# Reading a nanobody interface, residue by residue

The target is a DUF6508 domain-containing protein from the Bacillus cereus group, possibly just one domain of it, and the binder is a 122-residue nanobody. Every structure here is computed, and every statement about binding is a prediction rather than a measurement.

Target sequence: MKNKESLQEILYRFEKFLYQNEFILNFDYISWGKTEKVDRYIKNENVVKEANLITIKKLLTYHLRMNRFYEGYLCDVIYIGHMSCIIRRLMKIAKDTLNNN

Starting nanobody: QVQLQESGGGLVQAGGSLRLSCAVSGSSLSDYAVGWYRQAPGKQREFVASIIDEDYIGYRDSVKGRFTISRDNAKNTVYLQMNSLKPEDTAVYYCNAADLYAEGPGDSGRYWGQGTQVTVSS

In silico complex, binder last:
């Protein structure tokens, strides 16, 4: 049997997937994070559950960029369940889009 | 094209203080997250602290409360104030500038200084 992938290998593949599929946006995420107060998304999963696709992409962009500058940042976002909440919302949006074709 | 010049390292007794400086040239400091990493002999380079601005500062847990990172935009310089130094803080300290808006995955848009030695005697 093959050995399990390390968390770092999984995160690297996740980052590549997000870039390759246009989930990472080119915008001033620093200013956006302050104005939108990204911390409220982190603290309240109901705000994430209501977010539209553009907001989800902005959140993903923000977290991936912050992980470049602060070691362990993305692991923390995963550990507290915030990333899972983002992914579930993204999947809901995708399912709803396919059902409305 | 972006260059980093560290200074302020040296020999200090345990409990002492040092202030490291990282002067950035070739670009504006406002375009970068600037941080400090350190490497002791035989160990991996490890994160110490990083600053984008006063709202975005982060520290390695083992240095929280002892180290303070700050920046001076007029001088295009980032500082690491290191207080209550311990022998385990002994390392070469490297400044790193990471472009806030570099596109693509990975470490594109990162620049490293040459390092400054910090030695804390017991």
């Amino acid at each position: 049997m093959k050995n399990k992938e390390s968390l770092q290998e999984i995160l690297y593949r996740f980052e590549k997937f997000l870039y390759q599929n246009e989930f990472i946006l080119n915008f001033d995420y620093i200013s956006w994070g302050k104005t939108e107060k990204v911390d409220r998304y982190i603290k309240n999963e109901n705000v994430v559950k209501e977010a539209n696709l553009i907001t989800i992409k902005k959140l993903l962009t923000y977290h991936l960029r912050m992980n470049r500058f602060y070691e362990g940042y993305l692991c923390d976002v995963i550990y507290i369940g915030h990333m899972s909440c983002i992914i579930r919302r993204l999947m809901k949006i995708a399912k709803d889009t396919l059902n409305n074709n | 094209q972006v260059q980093l010049q560290e200074s302020g390292g040296g020999l200090v007794q345990a409990g002492g203080s040092l202030r490291l400086s990282c002067a950035v040239s070739g670009s504006s400091l406002s375009d970068y997250a600037v941080g400090w990493y350190r490497q002791a002999p035989g160990k991996q380079r490890e994160f110490v602290a990083s600053i984008i601005d006063e709202d975005y500062i982060g520290y390695r847990d083992s240095v929280k409360g002892r180290f303070t990172i700050s920046r001076d935009n007029a001088k295009n310089t980032v500082y690491l104030q290191m207080n209550s130094l311990k022998p385990e803080d002994t390392a070469v300290y490297y400044c790193n500038a990471a472009d806030l808006y570099a596109e693509g995955p990975g470490d594109s848009g990162r620049y490293w200084g040459q390092g400054t030695q910090v030695t804390v005697s017991s």

Numbering runs sequentially along each chain, not by an antibody scheme.

In the starting design, the binder's Ala33, Ile52, Ala98 and Leu100 surround the target's Phe69, while framework Phe47 lies against the target's Tyr70 and Glu71. In CDR2, Asp53 and Asp55 form salt bridges with the target's Lys34. CDR3 reaches across to the target's Glu15 and Tyr19, hydrogen bonding through its backbone to Tyr29, Arg65 and Arg68 along the way.

Each mutant is made from the baseline, the best design so far, and ranked against it by predicted binding. Replacements are always in the binder, and the residues they contact are the target's.

## 1. Positions 33 and 106

Alanine 33 to leucine in CDR1 comes with glycine 106 to glutamine in CDR3. Ala33 rests against Phe69, and Gly106 only grazes Glu15 and Arg68.

The mutant ranks far lower. It cannot be placed reliably on the target, so there are no new contacts to read. Both replacements add bulk, and either could crowd the interface.

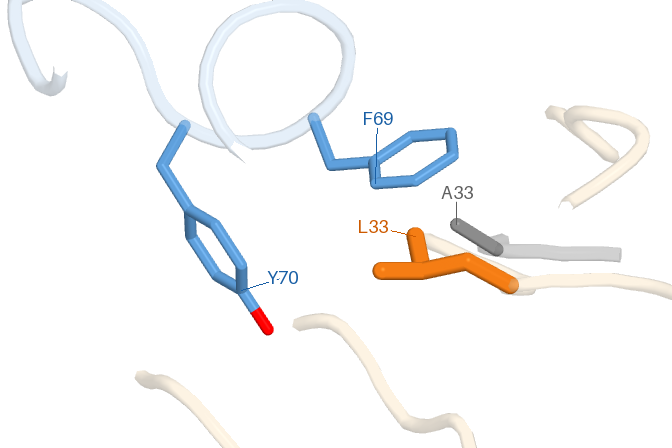
Alanine 33 to leucine near Phe69 and Tyr70, with the old side chain gray, the new one orange and target residues blue. In every panel, a dashed line is a polar contact in that particular model; the discussion ignores those that don't recur across predictions.

## 2. Position 105

The replacement is proline 105 to methionine, in CDR3. The proline lies against helical Glu15 and Tyr19.

This mutant ranks higher and becomes the baseline. Met105 keeps those partners and also reaches Tyr12 and Lys16. Its long, flexible side chain probably covers aromatic rings and the hydrocarbon stems of charged residues better than a compact proline can.

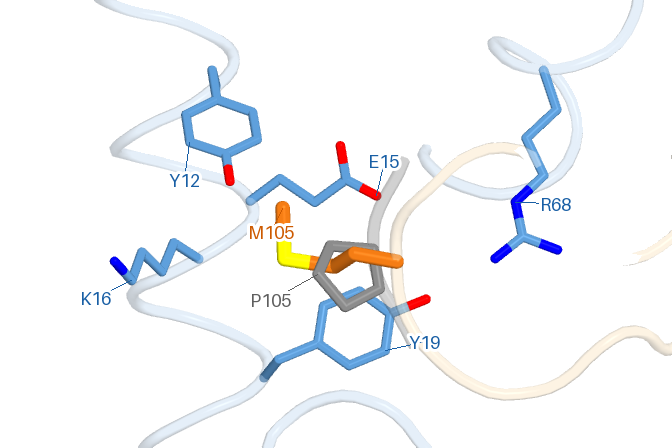
Proline 105 to methionine, with Tyr12, Glu15, Lys16, Tyr19 and Arg68.

## 3. Positions 100 and 105

Leucine 100 to isoleucine accompanies methionine 105 to proline. Leu100 touches Phe69 and bonds to Tyr29 through its backbone; Met105 spans the helix from Tyr12 to Tyr19.

The pair ranks lower. Ile100 keeps the bond but trades Phe69 for Tyr29 and Ile30, while Pro105 retains only Tyr19. Losing methionine's reach could explain the drop, leaving isoleucine's share uncertain.

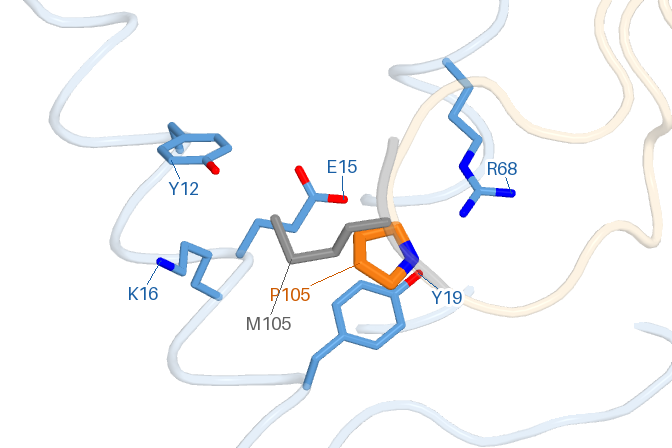
Methionine 105 to proline, beside Tyr12, Glu15, Lys16, Tyr19 and Arg68.

## 4. Positions 102 and 105

Here alanine 102 to serine joins methionine 105 to proline. Ala102 makes backbone hydrogen bonds to Arg65 and Arg68, and Met105 covers its helical patch.

The result is a lower rank. Ser102 keeps the same bonds and the binder's Glu103 gains a salt bridge to Arg65, but Pro105 misses Tyr12 and Lys16. That lost coverage is again a plausible cause.

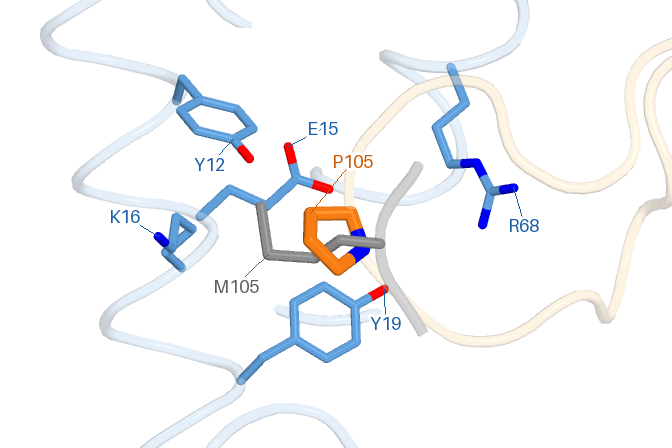
Methionine 105 to proline, facing Tyr12, Glu15, Lys16, Tyr19 and Arg68.

## 5. Positions 58 and 110

Glycine 58 to serine in CDR2 is paired with arginine 110 to lysine in CDR3. Gly58 brushes Tyr70, and Arg110 hydrogen bonds to the backbone of Arg68.

Together they rank far lower. Ser58 presses against Tyr70 while the binder's Ile52 loses hold of it. Lys110 gives up the hydrogen bond and leaves a positive charge close to Arg68. Crowding at Tyr70 and uncompensated repulsion may both contribute.

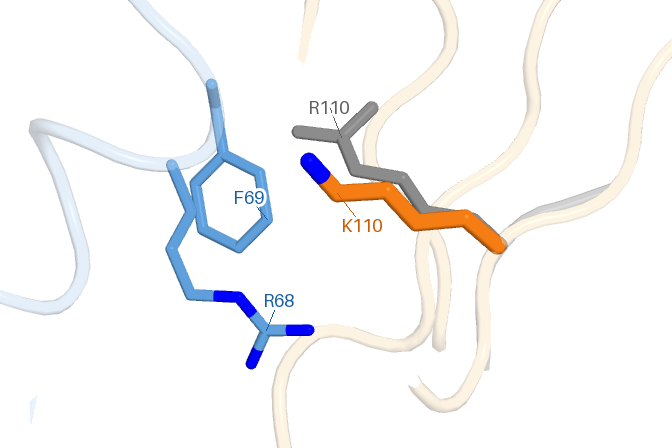
Arginine 110 to lysine, with Arg68 and Phe69.

## 6. Position 104

This mutant carries glycine 104 to aspartate. The glycine's backbone hydrogen bonds to Tyr19 and Arg68.

It ranks lower. Asp104 loses both bonds and only skims those residues. In this version of CDR3, the added side chain seems to shift the backbone away from its partners.

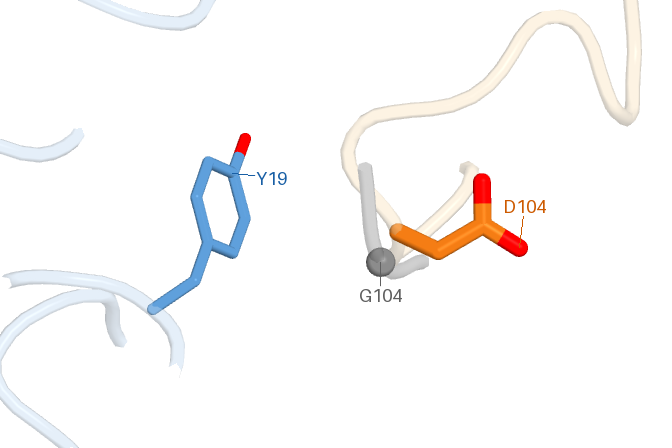
Glycine 104 to aspartate, near Tyr19.

## 7. Positions 104 and 108

Glycine 104 to aspartate now comes with serine 108 to proline. Gly104 bonds to Tyr19 and Arg68, whereas Ser108 has no lasting contact.

The combination ranks higher, and both replacements enter the baseline. Pro108 lies against Arg68, and backbone bonds form from Asp104 to Arg68, Glu103 to Tyr19, and Gly106 to Glu15 and Arg68.

Since aspartate alone ranks lower, proline makes the difference, perhaps by stiffening the loop in a suitable shape. Whether it needs the aspartate is untested.

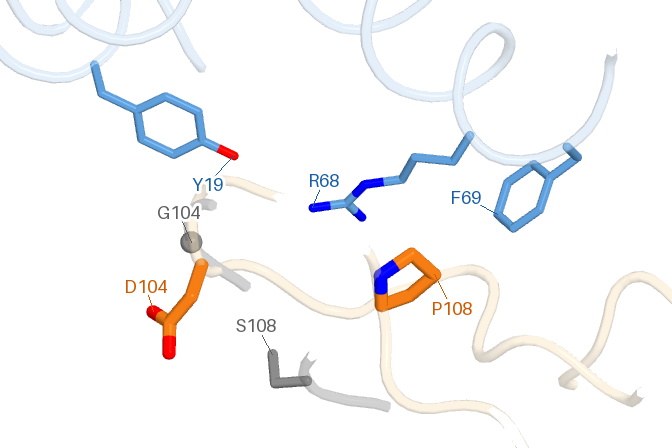
Glycine 104 to aspartate and serine 108 to proline, with Tyr19, Arg68 and Phe69.

## 8. Position 106

Next is glycine 106 to valine. The glycine's backbone bonds to Glu15 and Arg68.

Valine ranks lower. Both bonds disappear, as does the one from the binder's Glu103 to Tyr19. Glycine can adopt backbone angles that a branched residue resists, and this turn may need them.

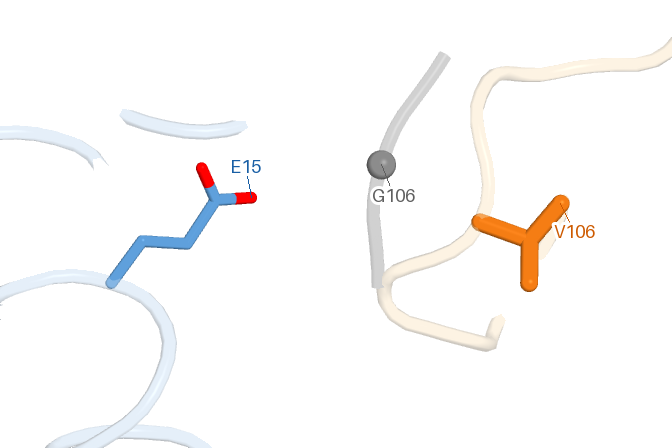
Glycine 106 to valine, near Glu15.

## 9. Position 98

Alanine 98 to glutamate changes a small CDR3 residue that touches Phe69.

The rank is far lower. Glu98 still meets Phe69, but the binder's Met105 loses Tyr12 and Gly106 loses its bonds. A bulky, charged group is probably costly to bury beside this ring, and it appears to disturb the rest of the loop.

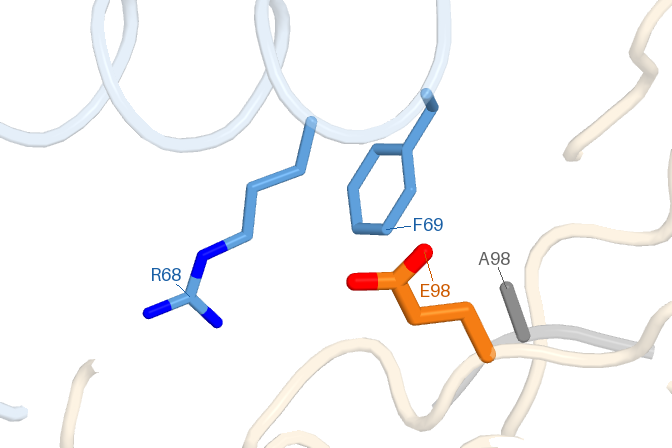
Alanine 98 to glutamate, with Arg68 and Phe69.

## 10. Positions 56 and 101

Tyrosine 56 to leucine in CDR2 accompanies tyrosine 101 to tryptophan in CDR3. Tyr56 touches Ile30, Lys34 and Met66, and bonds to Tyr62 and, through its backbone, Tyr70. Tyr101 bonds to Asp28 and covers Tyr29 and Ile30.

The mutant ranks higher, so both are carried forward. Leu56 keeps only Ile30 and the Tyr70 bond, while Trp101 spreads over Asp28, Tyr29 and Ile30. The binder's Ile52 regains Phe69, and Asp55 loses Lys34. The broader ring or a better-seated CDR2 could be responsible; the two cannot be separated here.

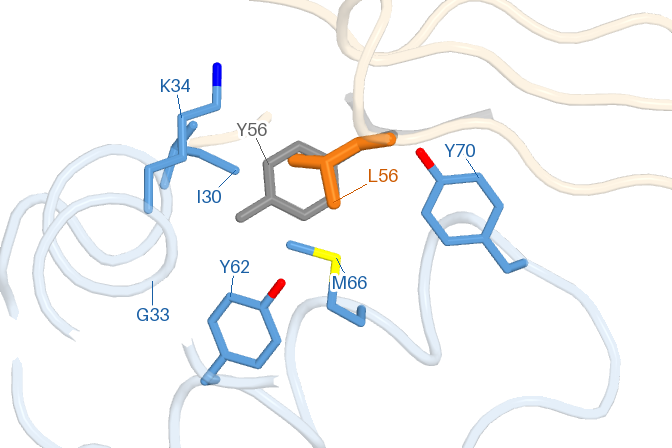
Tyrosine 56 to leucine, with Ile30, Lys34, Tyr62, Met66 and Tyr70.

## 11. Position 106

The replacement is glycine 106 to serine. In this baseline the glycine's backbone bonds to Arg68.

Serine ranks lower. It makes no persistent contact, and the binder's Glu103 loses its bond to Tyr19. That a small side chain behaves like valine suggests the turn depends on glycine's flexibility.

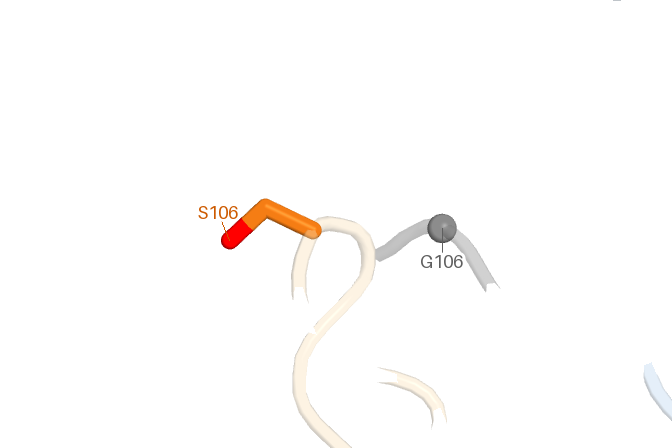
Glycine 106 to serine, with no target residue near enough to draw.

## 12. Positions 33 and 104

Alanine 33 to valine is combined with aspartate 104 to histidine. Ala33 touches Phe69, and the backbone of Asp104 bonds to Arg68.

A lower rank follows. Val33 still touches Phe69 and His104 adds a backbone bond to Tyr19, but the binder's Ile52 slips off Phe69. Valine may crowd that ring, or removing a negative charge near Arg68 may matter.

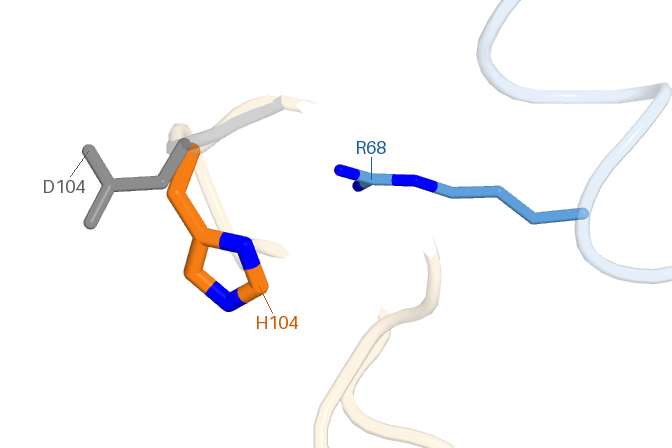
Aspartate 104 to histidine, beside Arg68.

## 13. Positions 53 and 101

Aspartate 53 to leucine comes with tryptophan 101 to tyrosine. Asp53 forms a salt bridge with Lys34, and Trp101 covers Asp28, Tyr29 and Ile30.

These rank lower. Leu53 touches Ile30 and Lys34 but cannot pair with the charge, and the binder's Leu56 loses Ile30. Tyr101 keeps tryptophan's partners and bonds to Asp28. The missing salt bridge is a plausible cost, though the smaller ring may share it.

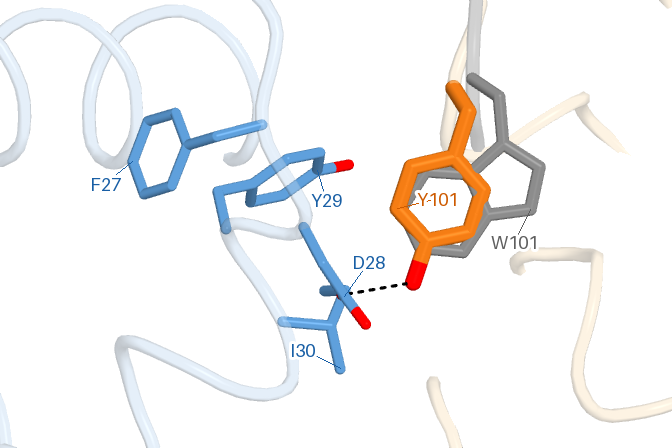
Tryptophan 101 to tyrosine, with Phe27, Asp28, Tyr29 and Ile30.

## 14. Position 103

Glutamate 103 to phenylalanine alters a CDR3 residue that touches Asn26 and bonds to Tyr19 through its backbone.

The rank is about the same, and glutamate stays. Phe103 lies against Tyr19, Ile24, Leu25 and Asn26 and adds a backbone bond to Arg65. The contacts do not explain why this brings no gain.

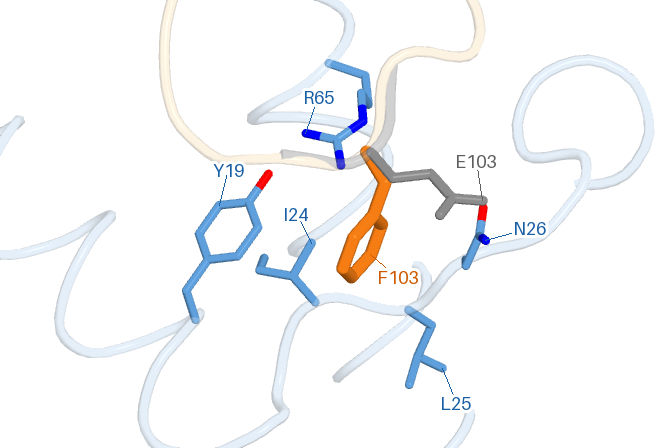
Glutamate 103 to phenylalanine, among Tyr19, Ile24, Leu25, Asn26 and Arg65.

## 15. Positions 57 and 100

Isoleucine 57 to proline in CDR2 joins leucine 100 to isoleucine. Ile57 grazes Tyr70; Leu100 touches Phe69 and bonds to Tyr29.

This mutant ranks lower. Both positions keep their contacts, and the binder's Asp55 even recovers its salt bridge to Lys34. The contacts offer no explanation, though either replacement could strain the backbone.

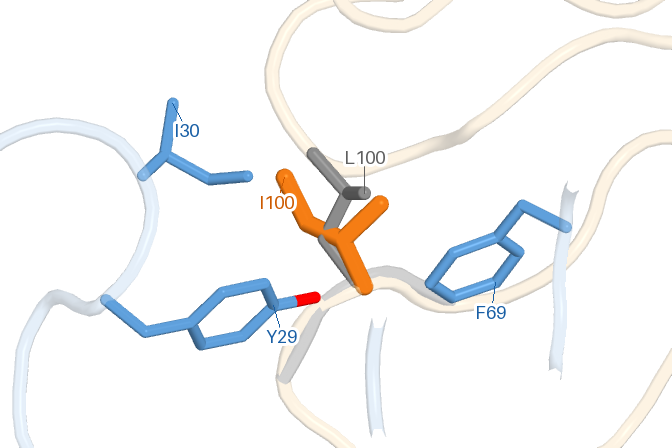
Leucine 100 to isoleucine, with Tyr29, Ile30 and Phe69.

## 16. Positions 101 and 105

Tryptophan 101 to tyrosine is paired with methionine 105 to proline. Trp101 covers Asp28 through Ile30, and Met105 reaches from Tyr12 to Tyr19.

Restoring these starting residues gives a lower rank. Tyr101 bonds to Asp28, but Pro105 holds only Tyr19, and the binder's Ile52 loses Phe69. Methionine's absence could suffice, so tryptophan's own value remains uncertain.

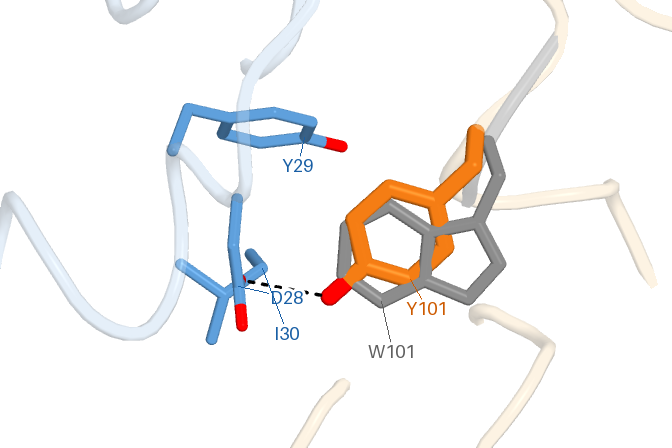
Tryptophan 101 to tyrosine, against Asp28, Tyr29 and Ile30.

## 17. Positions 100 and 104

Leucine 100 to glycine comes with aspartate 104 to threonine. Leu100 touches Phe69 and bonds to Tyr29, while Asp104 bonds to Arg68.

The pair ranks far lower, and no dependable binding arrangement emerges. Glycine would strip hydrophobic cover from Phe69 and loosen the loop, while branched threonine might distort the turn. Neither is tested alone.

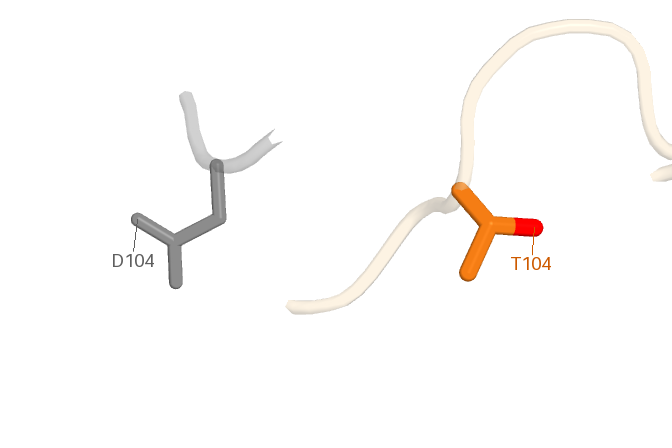
Aspartate 104 to threonine, overlaid on the earlier design's pose, with no target residue near enough to draw.

## 18. Position 103

This mutant has glutamate 103 to asparagine. Glu103 touches Asn26, and its backbone bonds to Tyr19.

It ranks level with the baseline, which is retained. Asn103 keeps those contacts and adds bonds to Asn26 and, through its backbone, Arg65. With charged, aromatic and neutral polar residues ranking alike, the backbone probably matters most here.

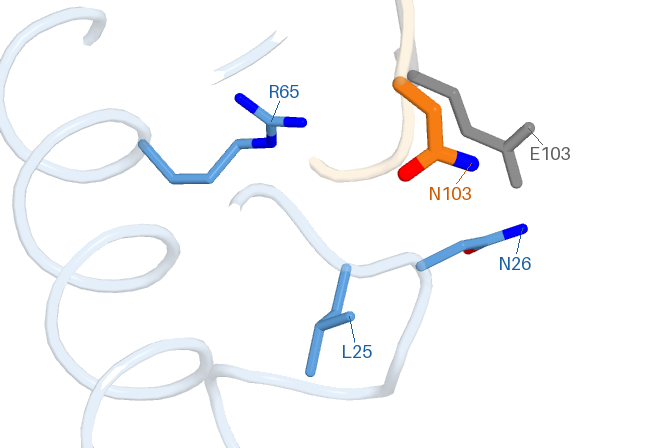
Glutamate 103 to asparagine, with Leu25, Asn26 and Arg65.

## What this target wants

The best design is mutant 10, which ranks far higher than the start and has a confidently predicted interface. It carries Leu56, Trp101, Asp104, Met105 and Pro108.

Final nanobody: QVQLQESGGGLVQAGGSLRLSCAVSGSSLSDYAVGWYRQAPGKQREFVASIIDEDLIGYRDSVKGRFTISRDNAKNTVYLQMNSLKPEDTAVYYCNAADLWAEDMGDPGRYWGQGTQVTVSS

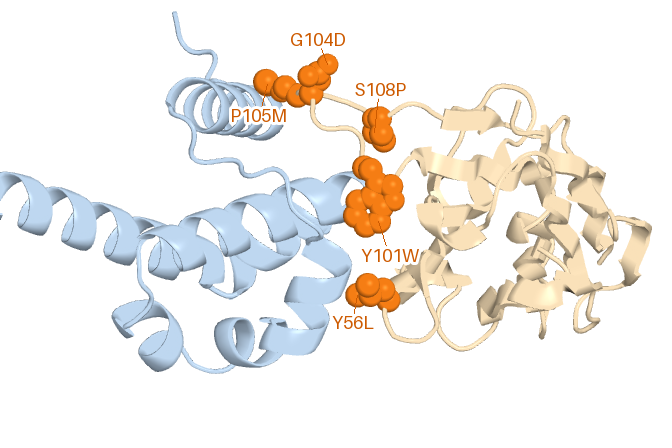
The final complex, with the target pale blue, the binder pale orange and side chains that differ from the start as orange spheres.

The predictions favor a snug, nonpolar surround for the target's Phe69: small residues at binder positions 33 and 98, with Ile52 and Leu100 alongside. The binder's Phe47 and Ser50 hold the adjoining Tyr70, and an acidic residue at 53 complements the target's Lys34. Leucine at 56 and tryptophan at 101 are favored as a pair around the target's Ile30.

In CDR3, the clearest predicted gain from a single replacement is a long, flexible hydrophobic side chain at 105, lying along the target's helix from Tyr12 to Tyr19. The target's Arg68 is met by backbone bonds from a loop carrying Asp104, Gly106 and Pro108, and by the binder's Arg110. Position 103 tolerates varied chemistry.

The predictions disfavor a buried charge at 98, a side chain at 106, proline at 105, and aspartate at 104 without Pro108. Enlarging 33 or 58, removing the side chain at 100, and putting lysine at 110 also look risky, although each is seen only alongside another replacement.